Scientist: The target is a phage protein, and the starting design is a 77-residue minibinder.

Target sequence: MTDFDEEELRIQNERKKNDLEQREKDDIKFVMDSEQGRRVVWGLLERGQVFGTCFNVDPNITAFNEGQRNLALVLFQRVMTHCPDQYLKMAAEASEQE

Starting design: SELEELLEAFEEALEKYAPKLKKKGRRPLELFLRALKASLEFDPETKEEWIEILEEFLDQIEAEAEEEEEEEEEKRR

How does the binder sit?

Colleague: All structures and changes in binding here are computed, with no measurement to confirm them. The binder's second and third helices lie against a mostly helical surface. From helix 2, Leu31 and Ala35 meet the target's loop at Phe51, Phe32 meets target Met80 and Tyr87, and Phe42 rests on target Asn70 and Leu73. From helix 3, Trp50, Ile53 and Phe57 gather around target Met80.

Scientist: The first binder candidate is p.Ala35Ile/p.Gln60Asp. Ala35 nestles against target Val50, Phe51 and Phe76, and Gln60 against target Asp85. What happens?

Colleague: Predicted affinity is much lower. Ile35 keeps the same partners, but binder Ala38 loses target Leu73, and Asp60 puts a negative charge beside target Asp85. Crowding and repulsion could both contribute.

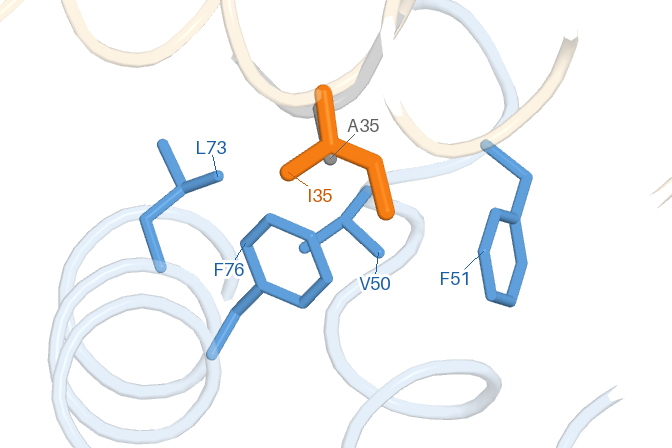
p.Ala35Ile beside target Val50, Phe51, Leu73 and Phe76, with the old side chain gray, the new one orange and target residues blue. In every panel, a dashed line is a polar contact in that particular model; the discussion ignores those that don't recur across predictions.

Scientist: What about p.Lys23Glu/p.Glu49Leu? Lys23 in helix 2 has no lasting contact, while Glu49 in helix 3 hydrogen-bonds to target Gln77.

Colleague: The pair is predicted to be harmless, and the starting design remains the baseline. Leu49 rests against target Gln77, so packing may substitute for the hydrogen bond.

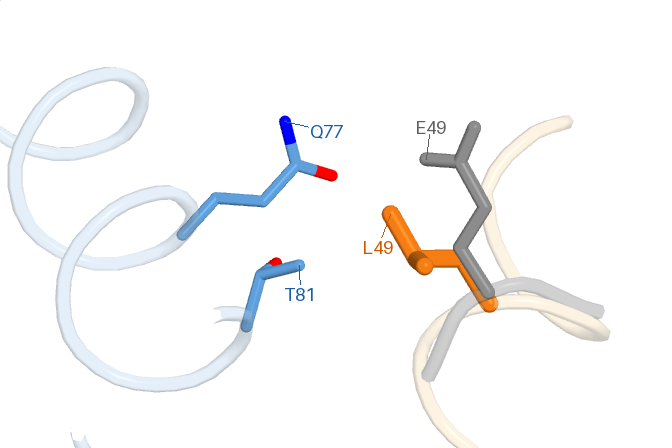
p.Glu49Leu with target Gln77 and Thr81.

Scientist: In p.Leu31Asn/p.Glu56Gly, the original leucine touches target Trp42 and Phe51, and the glutamate grazes target Thr81.

Colleague: Predicted affinity hardly moves. Asn31 retains only target Phe51. Binder Phe32 loses target Tyr87 while binder Pro28 gains packing there, which suggests this region can rearrange.

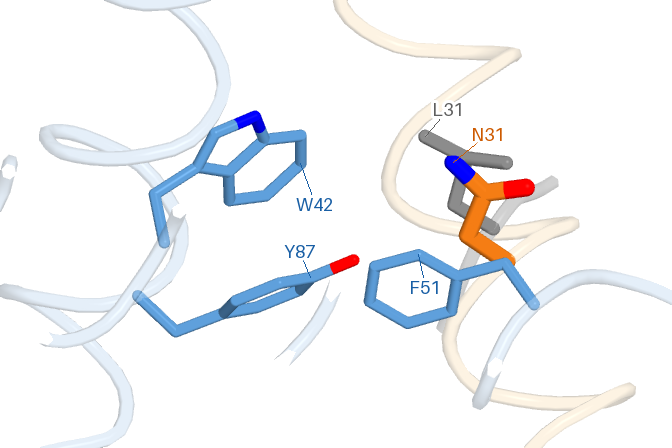
p.Leu31Asn with target Trp42, Phe51 and Tyr87.

Scientist: And p.Phe32Tyr/p.Phe57Val? Both rings contact target Met80 and Tyr87. Phe32 also reaches target Phe76, and Phe57 target Pro84 and Leu88.

Colleague: The predicted effect is strongly negative. The binder cannot be placed reliably, so its new contacts are unknown. Adding a hydroxyl to one ring and removing the other may disrupt the hydrophobic center.

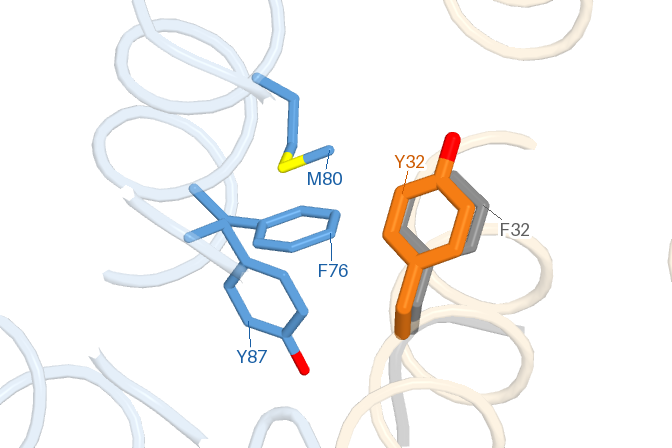
p.Phe32Tyr with target Phe76, Met80 and Tyr87.

Scientist: How does p.Phe57Gly/p.Glu64Gln fare? It replaces that same Phe57 and a helix 3 glutamate that skims target Leu88.

Colleague: The modelled interaction gets far weaker. Neither new residue holds a contact, and binder Ile53 loses target Thr81. A new salt bridge from binder Lys24 to target Glu96 apparently cannot make up for the lost packing, and glycine may also loosen the helix.

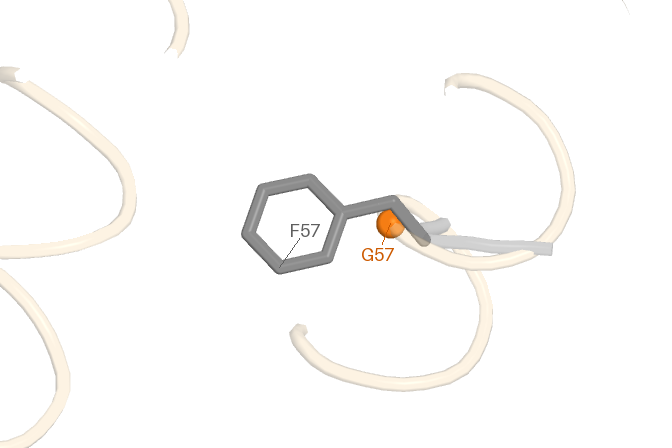
p.Phe57Gly, with the old binder overlaid on the new pose and no target residue near enough to draw.

Scientist: Take p.Pro28Trp/p.Glu64His. Pro28 touches target Ala91 and makes a backbone hydrogen bond to target Tyr87, while Glu64 again skims target Leu88.

Colleague: This is predicted to be very harmful. Trp28 keeps that bond and adds others to target Ser95 and the backbone of target Ala91, while His64 settles on target Leu88. These added contacts do not explain the decline.

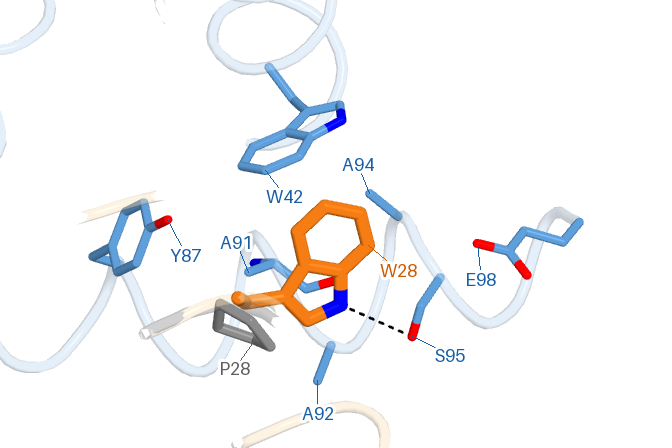
p.Pro28Trp among target residues including Tyr87, Ala91, Ala92 and Ser95.

Scientist: What of p.Gly25Met/p.Glu49Thr? Gly25 in helix 2 has no stable partner, and Glu49 has its hydrogen bond to target Gln77.

Colleague: Predicted affinity is higher, and both edits enter the baseline. Met25 makes no lasting contact, and Thr49 just brushes target Thr81. Elsewhere, binder Pro28 and Leu29 gain target Leu88, and binder Ser39 hydrogen-bonds to target Gln77, though helix 3 loses some packing. Replacing glycine may steady helix 2, but neither edit can be credited alone.

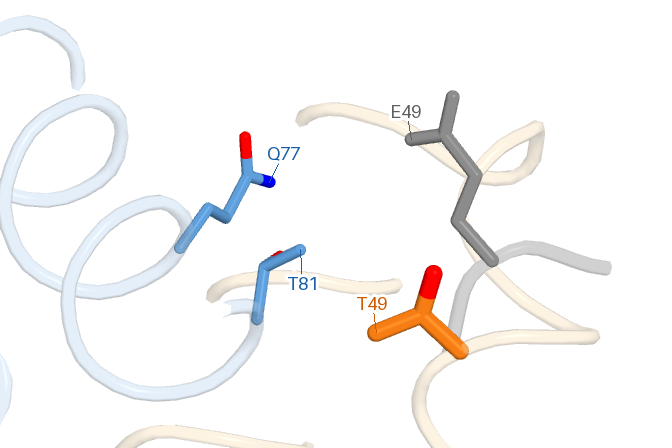
p.Glu49Thr with target Gln77 and Thr81.

Scientist: On that baseline comes p.Leu36Phe/p.Thr49Ser. Leu36 only grazes target Phe76, as Thr49 does target Thr81.

Colleague: The predicted effect is neutral, so neither is kept. Phe36 remains at the fringe of target Phe76, and Ser49 has no steady partner. Neither side chain seems to supply much direct contact.

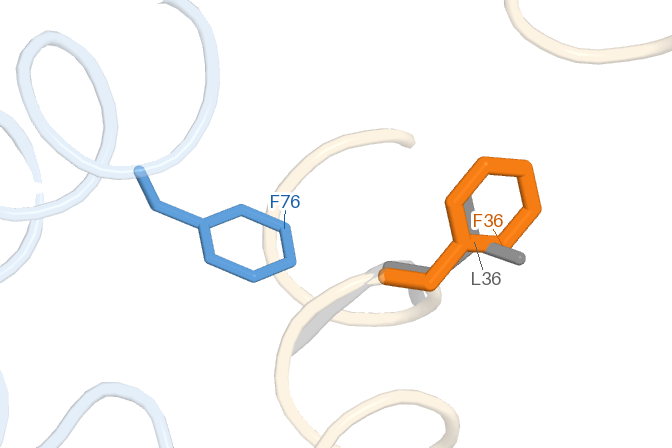
p.Leu36Phe with target Phe76.

Scientist: And p.Leu36Trp/p.Ile53Ser? Leu36 has that glancing contact, while Ile53 lies against target Met80.

Colleague: Predicted affinity is far lower. Trp36 scarcely reaches target Phe76, Ser53 scarcely reaches target Met80, and binder Pro28 and Leu29 lose target Leu88. Serine may suit this greasy patch poorly, or bulky tryptophan may shift the helices.

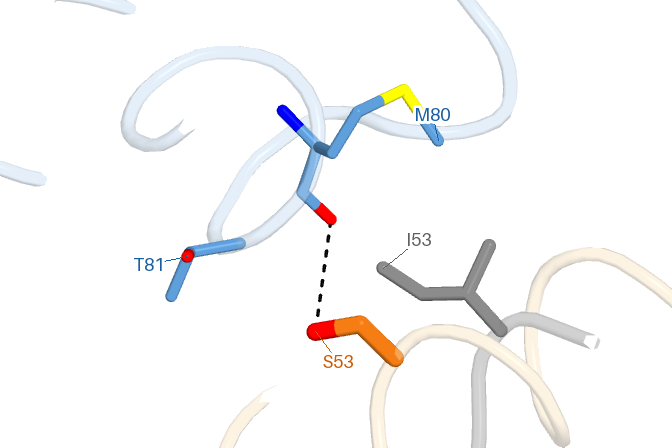
p.Ile53Ser with target Met80 and Thr81.

Scientist: In p.Thr46Met/p.Ile53Val, both edits are in helix 3. Thr46 brushes target Gln77, and Ile53 contacts target Met80.

Colleague: Together they are predicted to be helpful, and both join the baseline. Met46 and binder Ser39 now pack against target Gln77, while Val53 lightly touches target Met80 and Pro84. Methionine's reach may improve coverage while valine keeps its site nonpolar.

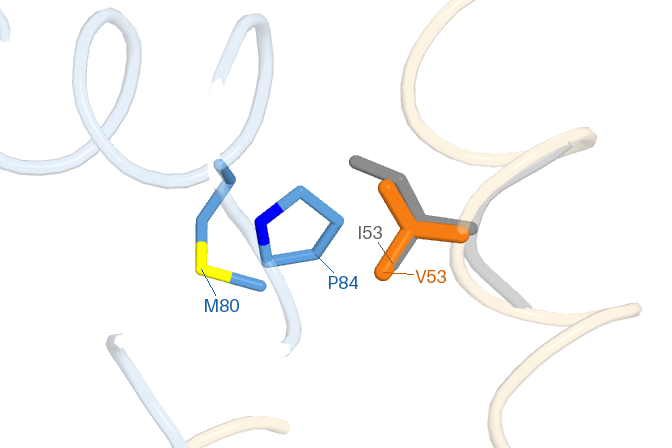
p.Ile53Val with target Met80 and Pro84.

Scientist: What about p.Ser39His/p.Phe42His? Ser39 hydrogen-bonds to target Gln77, and Phe42 now covers target Asn70, Leu73 and Val74.

Colleague: The modelled interaction gets much weaker. His39 meets target Leu73 instead, His42 meets target Glu66, and binder Met46 loses target Gln77. Giving up both the hydrogen bond and the hydrophobic cover is a likely cause.

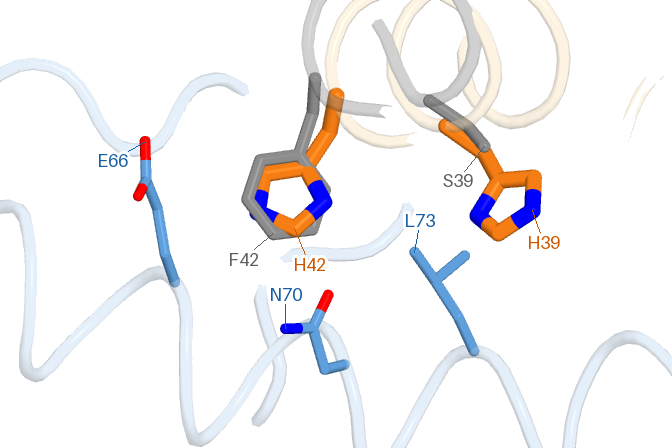
p.Ser39His/p.Phe42His with target Glu66, Asn70 and Leu73, the old binder overlaid on the new pose.

Scientist: Consider p.Leu31Tyr/p.Ala38Val. Leu31 sits against target Trp42 and Phe51, and Ala38 against target Leu73.

Colleague: The predicted effect is negative. All those contacts persist, and Val38 adds target Arg69, so the contacts offer no clear explanation. Extra bulk at either site might fit less well.

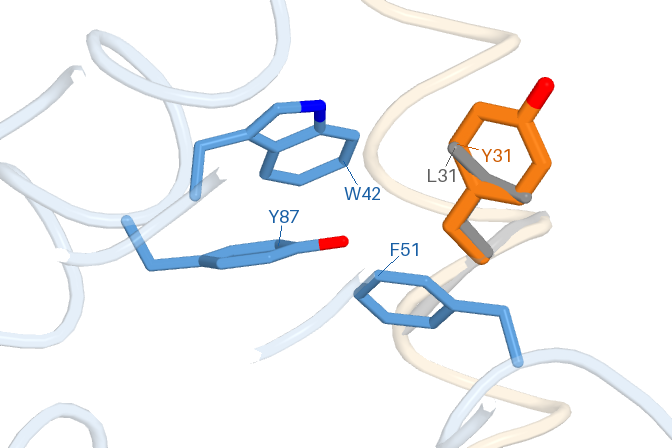
p.Leu31Tyr with target Trp42, Phe51 and Tyr87.

Scientist: How about p.Arg34Ala/p.Glu56Ser? Arg34 leans on target Phe51, and Glu56 now lies near the similarly charged target Asp85.

Colleague: Predicted affinity stays about level. Ala34 still touches target Phe51, and Ser56 grazes target Asp85. The long arginine looks dispensable, unless relief of repulsion masks its loss.

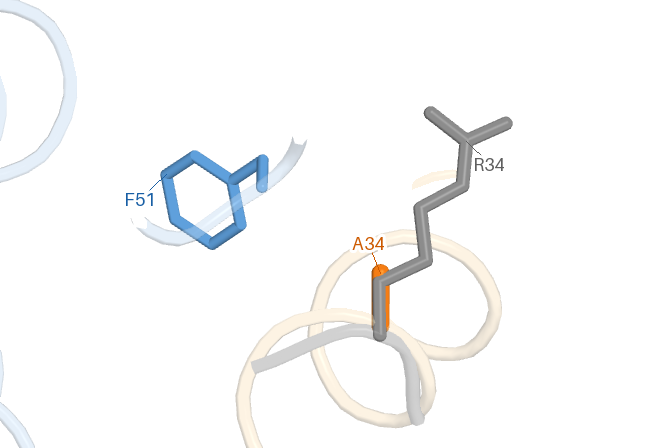
p.Arg34Ala with target Phe51.

Scientist: Then p.Asp43Glu/p.Val53Asp? Asp43, in a binder loop, skims target Gln77, and Val53 skims target Met80 and Pro84.

Colleague: That candidate is predicted to be harmful. Glu43 gains a hydrogen bond to target Gln77, but Asp53 presses against target Met80, and binder Gln60 loses its hydrogen bond to target Asp85. Placing a carboxylate against a nonpolar surface is probably costly.

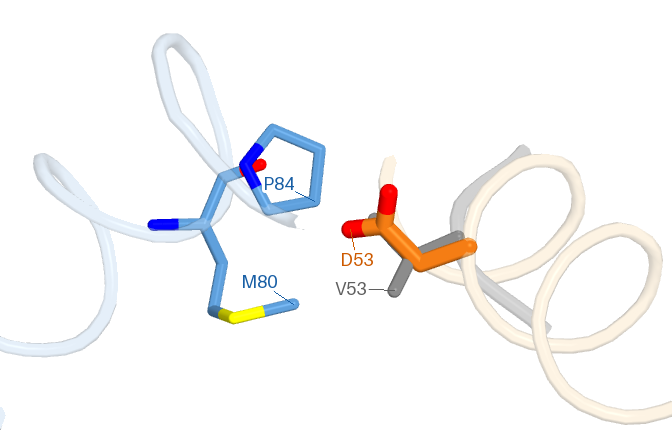
p.Val53Asp with target Met80 and Pro84.

Scientist: With p.Leu31Arg/p.Ala38Gly, we return to the leucine on target Trp42 and Phe51 and the alanine on target Leu73.

Colleague: The modelled interaction is essentially unchanged. Arg31 keeps both aromatic partners, hydrogen-bonds to target Ser95 and forms a salt bridge with target Glu98. Gly38 hardly reaches target Leu73, so gains and losses may cancel.

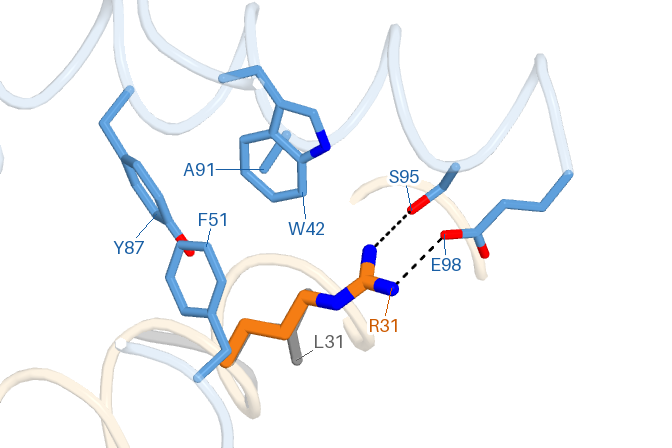
p.Leu31Arg among target residues including Trp42, Phe51, Ser95 and Glu98.

Scientist: What does p.Glu41Gln/p.Glu56Arg do? Glu41 in helix 2 has no regular partner, and Glu56 is near target Asp85.

Colleague: It is predicted to be harmless but no real gain, so the baseline stands. Gln41 stays unengaged, while Arg56 forms a salt bridge with target Asp85. Water may screen charges here, which would also fit the tolerance of glycine and serine.

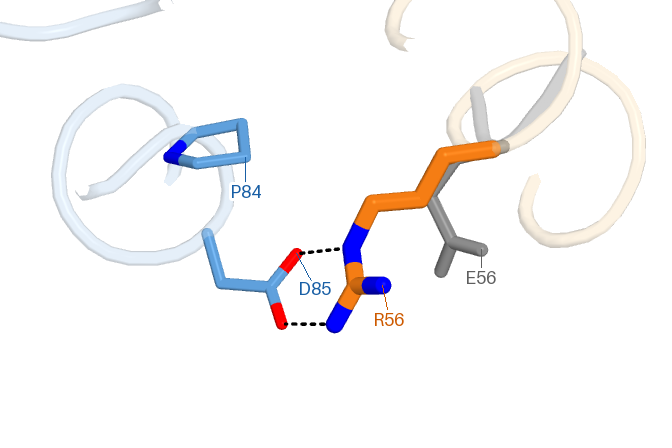
p.Glu56Arg with target Pro84 and Asp85.

Scientist: And p.Phe32Trp/p.Phe42Gln? Phe32 contacts target Met80 and Tyr87, and Phe42 spans target Asn70, Leu73 and Val74.

Colleague: Predicted affinity is sharply lower. Trp32 keeps its partners and adds target Phe76, but Gln42 loses target Val74, and packing around target Gln77 thins. Either an oversized ring at 32 or a polar replacement at 42 could be responsible.

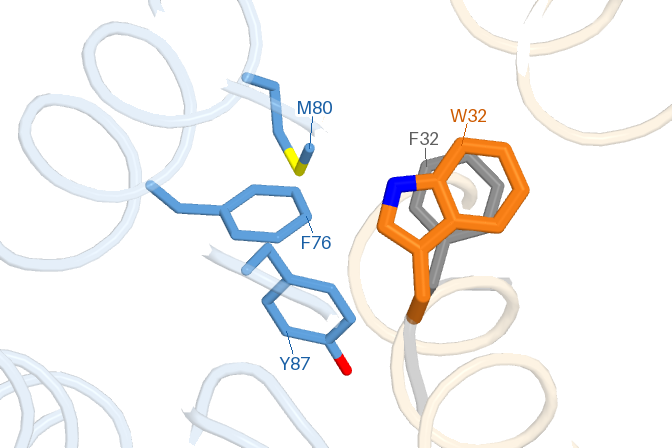
p.Phe32Trp with target Phe76, Met80 and Tyr87.

Scientist: In p.Arg27Gln/p.Phe32Ile, Arg27 starts out brushing target Ser95. Phe32, besides its packing, has a backbone hydrogen bond to target Tyr87.

Colleague: The modelled interaction gets weaker. Gln27 still brushes target Ser95, and Ile32 keeps target Met80 and Tyr87 but loses the bond. Packing on target Leu73 and Gln77 also recedes, so a branched side chain may seat the helix differently from a flat ring.

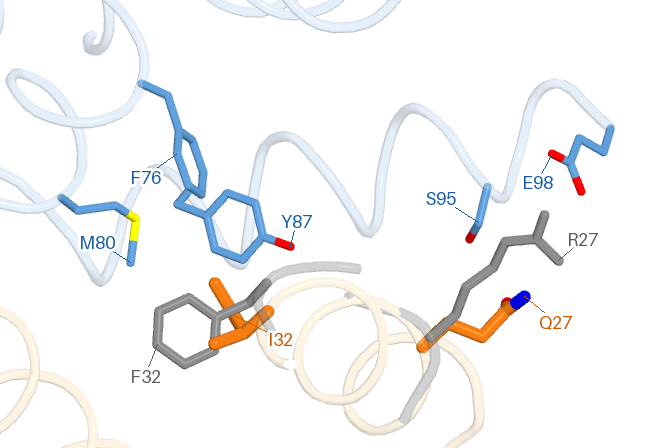
p.Arg27Gln/p.Phe32Ile with target Phe76, Met80, Tyr87, Ser95 and Glu98.

Scientist: What happens with p.Leu36Ile/p.Phe57Val? Leu36 grazes target Phe76, while Phe57 lies across target Met80, Pro84 and Leu88.

Colleague: The predicted effect is large and negative. Val57 holds no steady contact, and helix 2 loses some packing on target Val50, Phe51 and Ala92. Valine is probably too short, consistent with the other candidates lacking this ring.

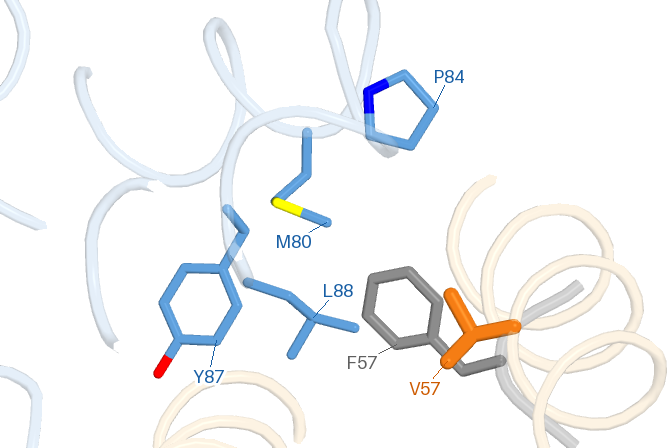
p.Phe57Val with target Met80, Pro84, Tyr87 and Leu88.

Scientist: Which design comes out best overall?

Colleague: The one carrying p.Gly25Met/p.Thr46Met/p.Glu49Thr/p.Ile53Val. Its predicted affinity is much higher than the starting design's, and its interface is modelled with confidence.

Final design: SELEELLEAFEEALEKYAPKLKKKMRRPLELFLRALKASLEFDPEMKETWIEVLEEFLDQIEAEAEEEEEEEEEKRR

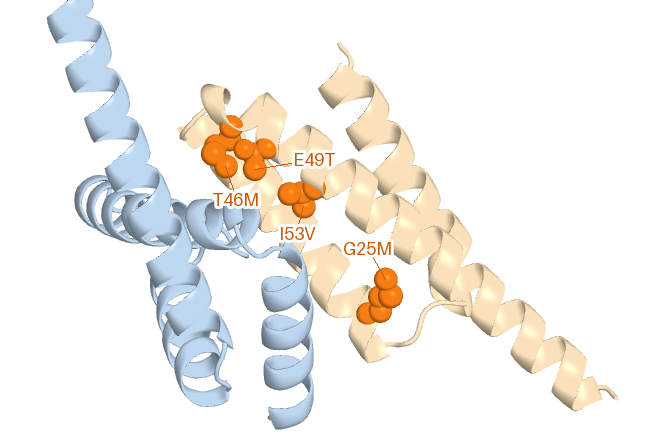
The whole final complex, with the target pale blue, the binder pale orange and side chains that differ from the start as orange spheres.

Scientist: So what does this target want from a binder?

Colleague: The predictions favor a hydrophobic face with phenylalanine at binder positions 32, 42 and 57, covering the target from Asn70 to Leu88, with binder Trp50 also on target Met80. They favor small residues at 35 and 38, a nonpolar one at 53, and Ser39 and Met46 around target Gln77. Met25 with Thr49 is also favored, perhaps indirectly. Binder positions 31, 34, 49 and 56 allow more variety, though new salt bridges at 31 and 56 bring no clear predicted gain.

They weigh against replacing those phenylalanines, making 53 polar, adding bulk at 28, 35 or 38, and putting an acid at 60 beside target Asp85. Because the edits come in pairs, each single-position preference remains an inference.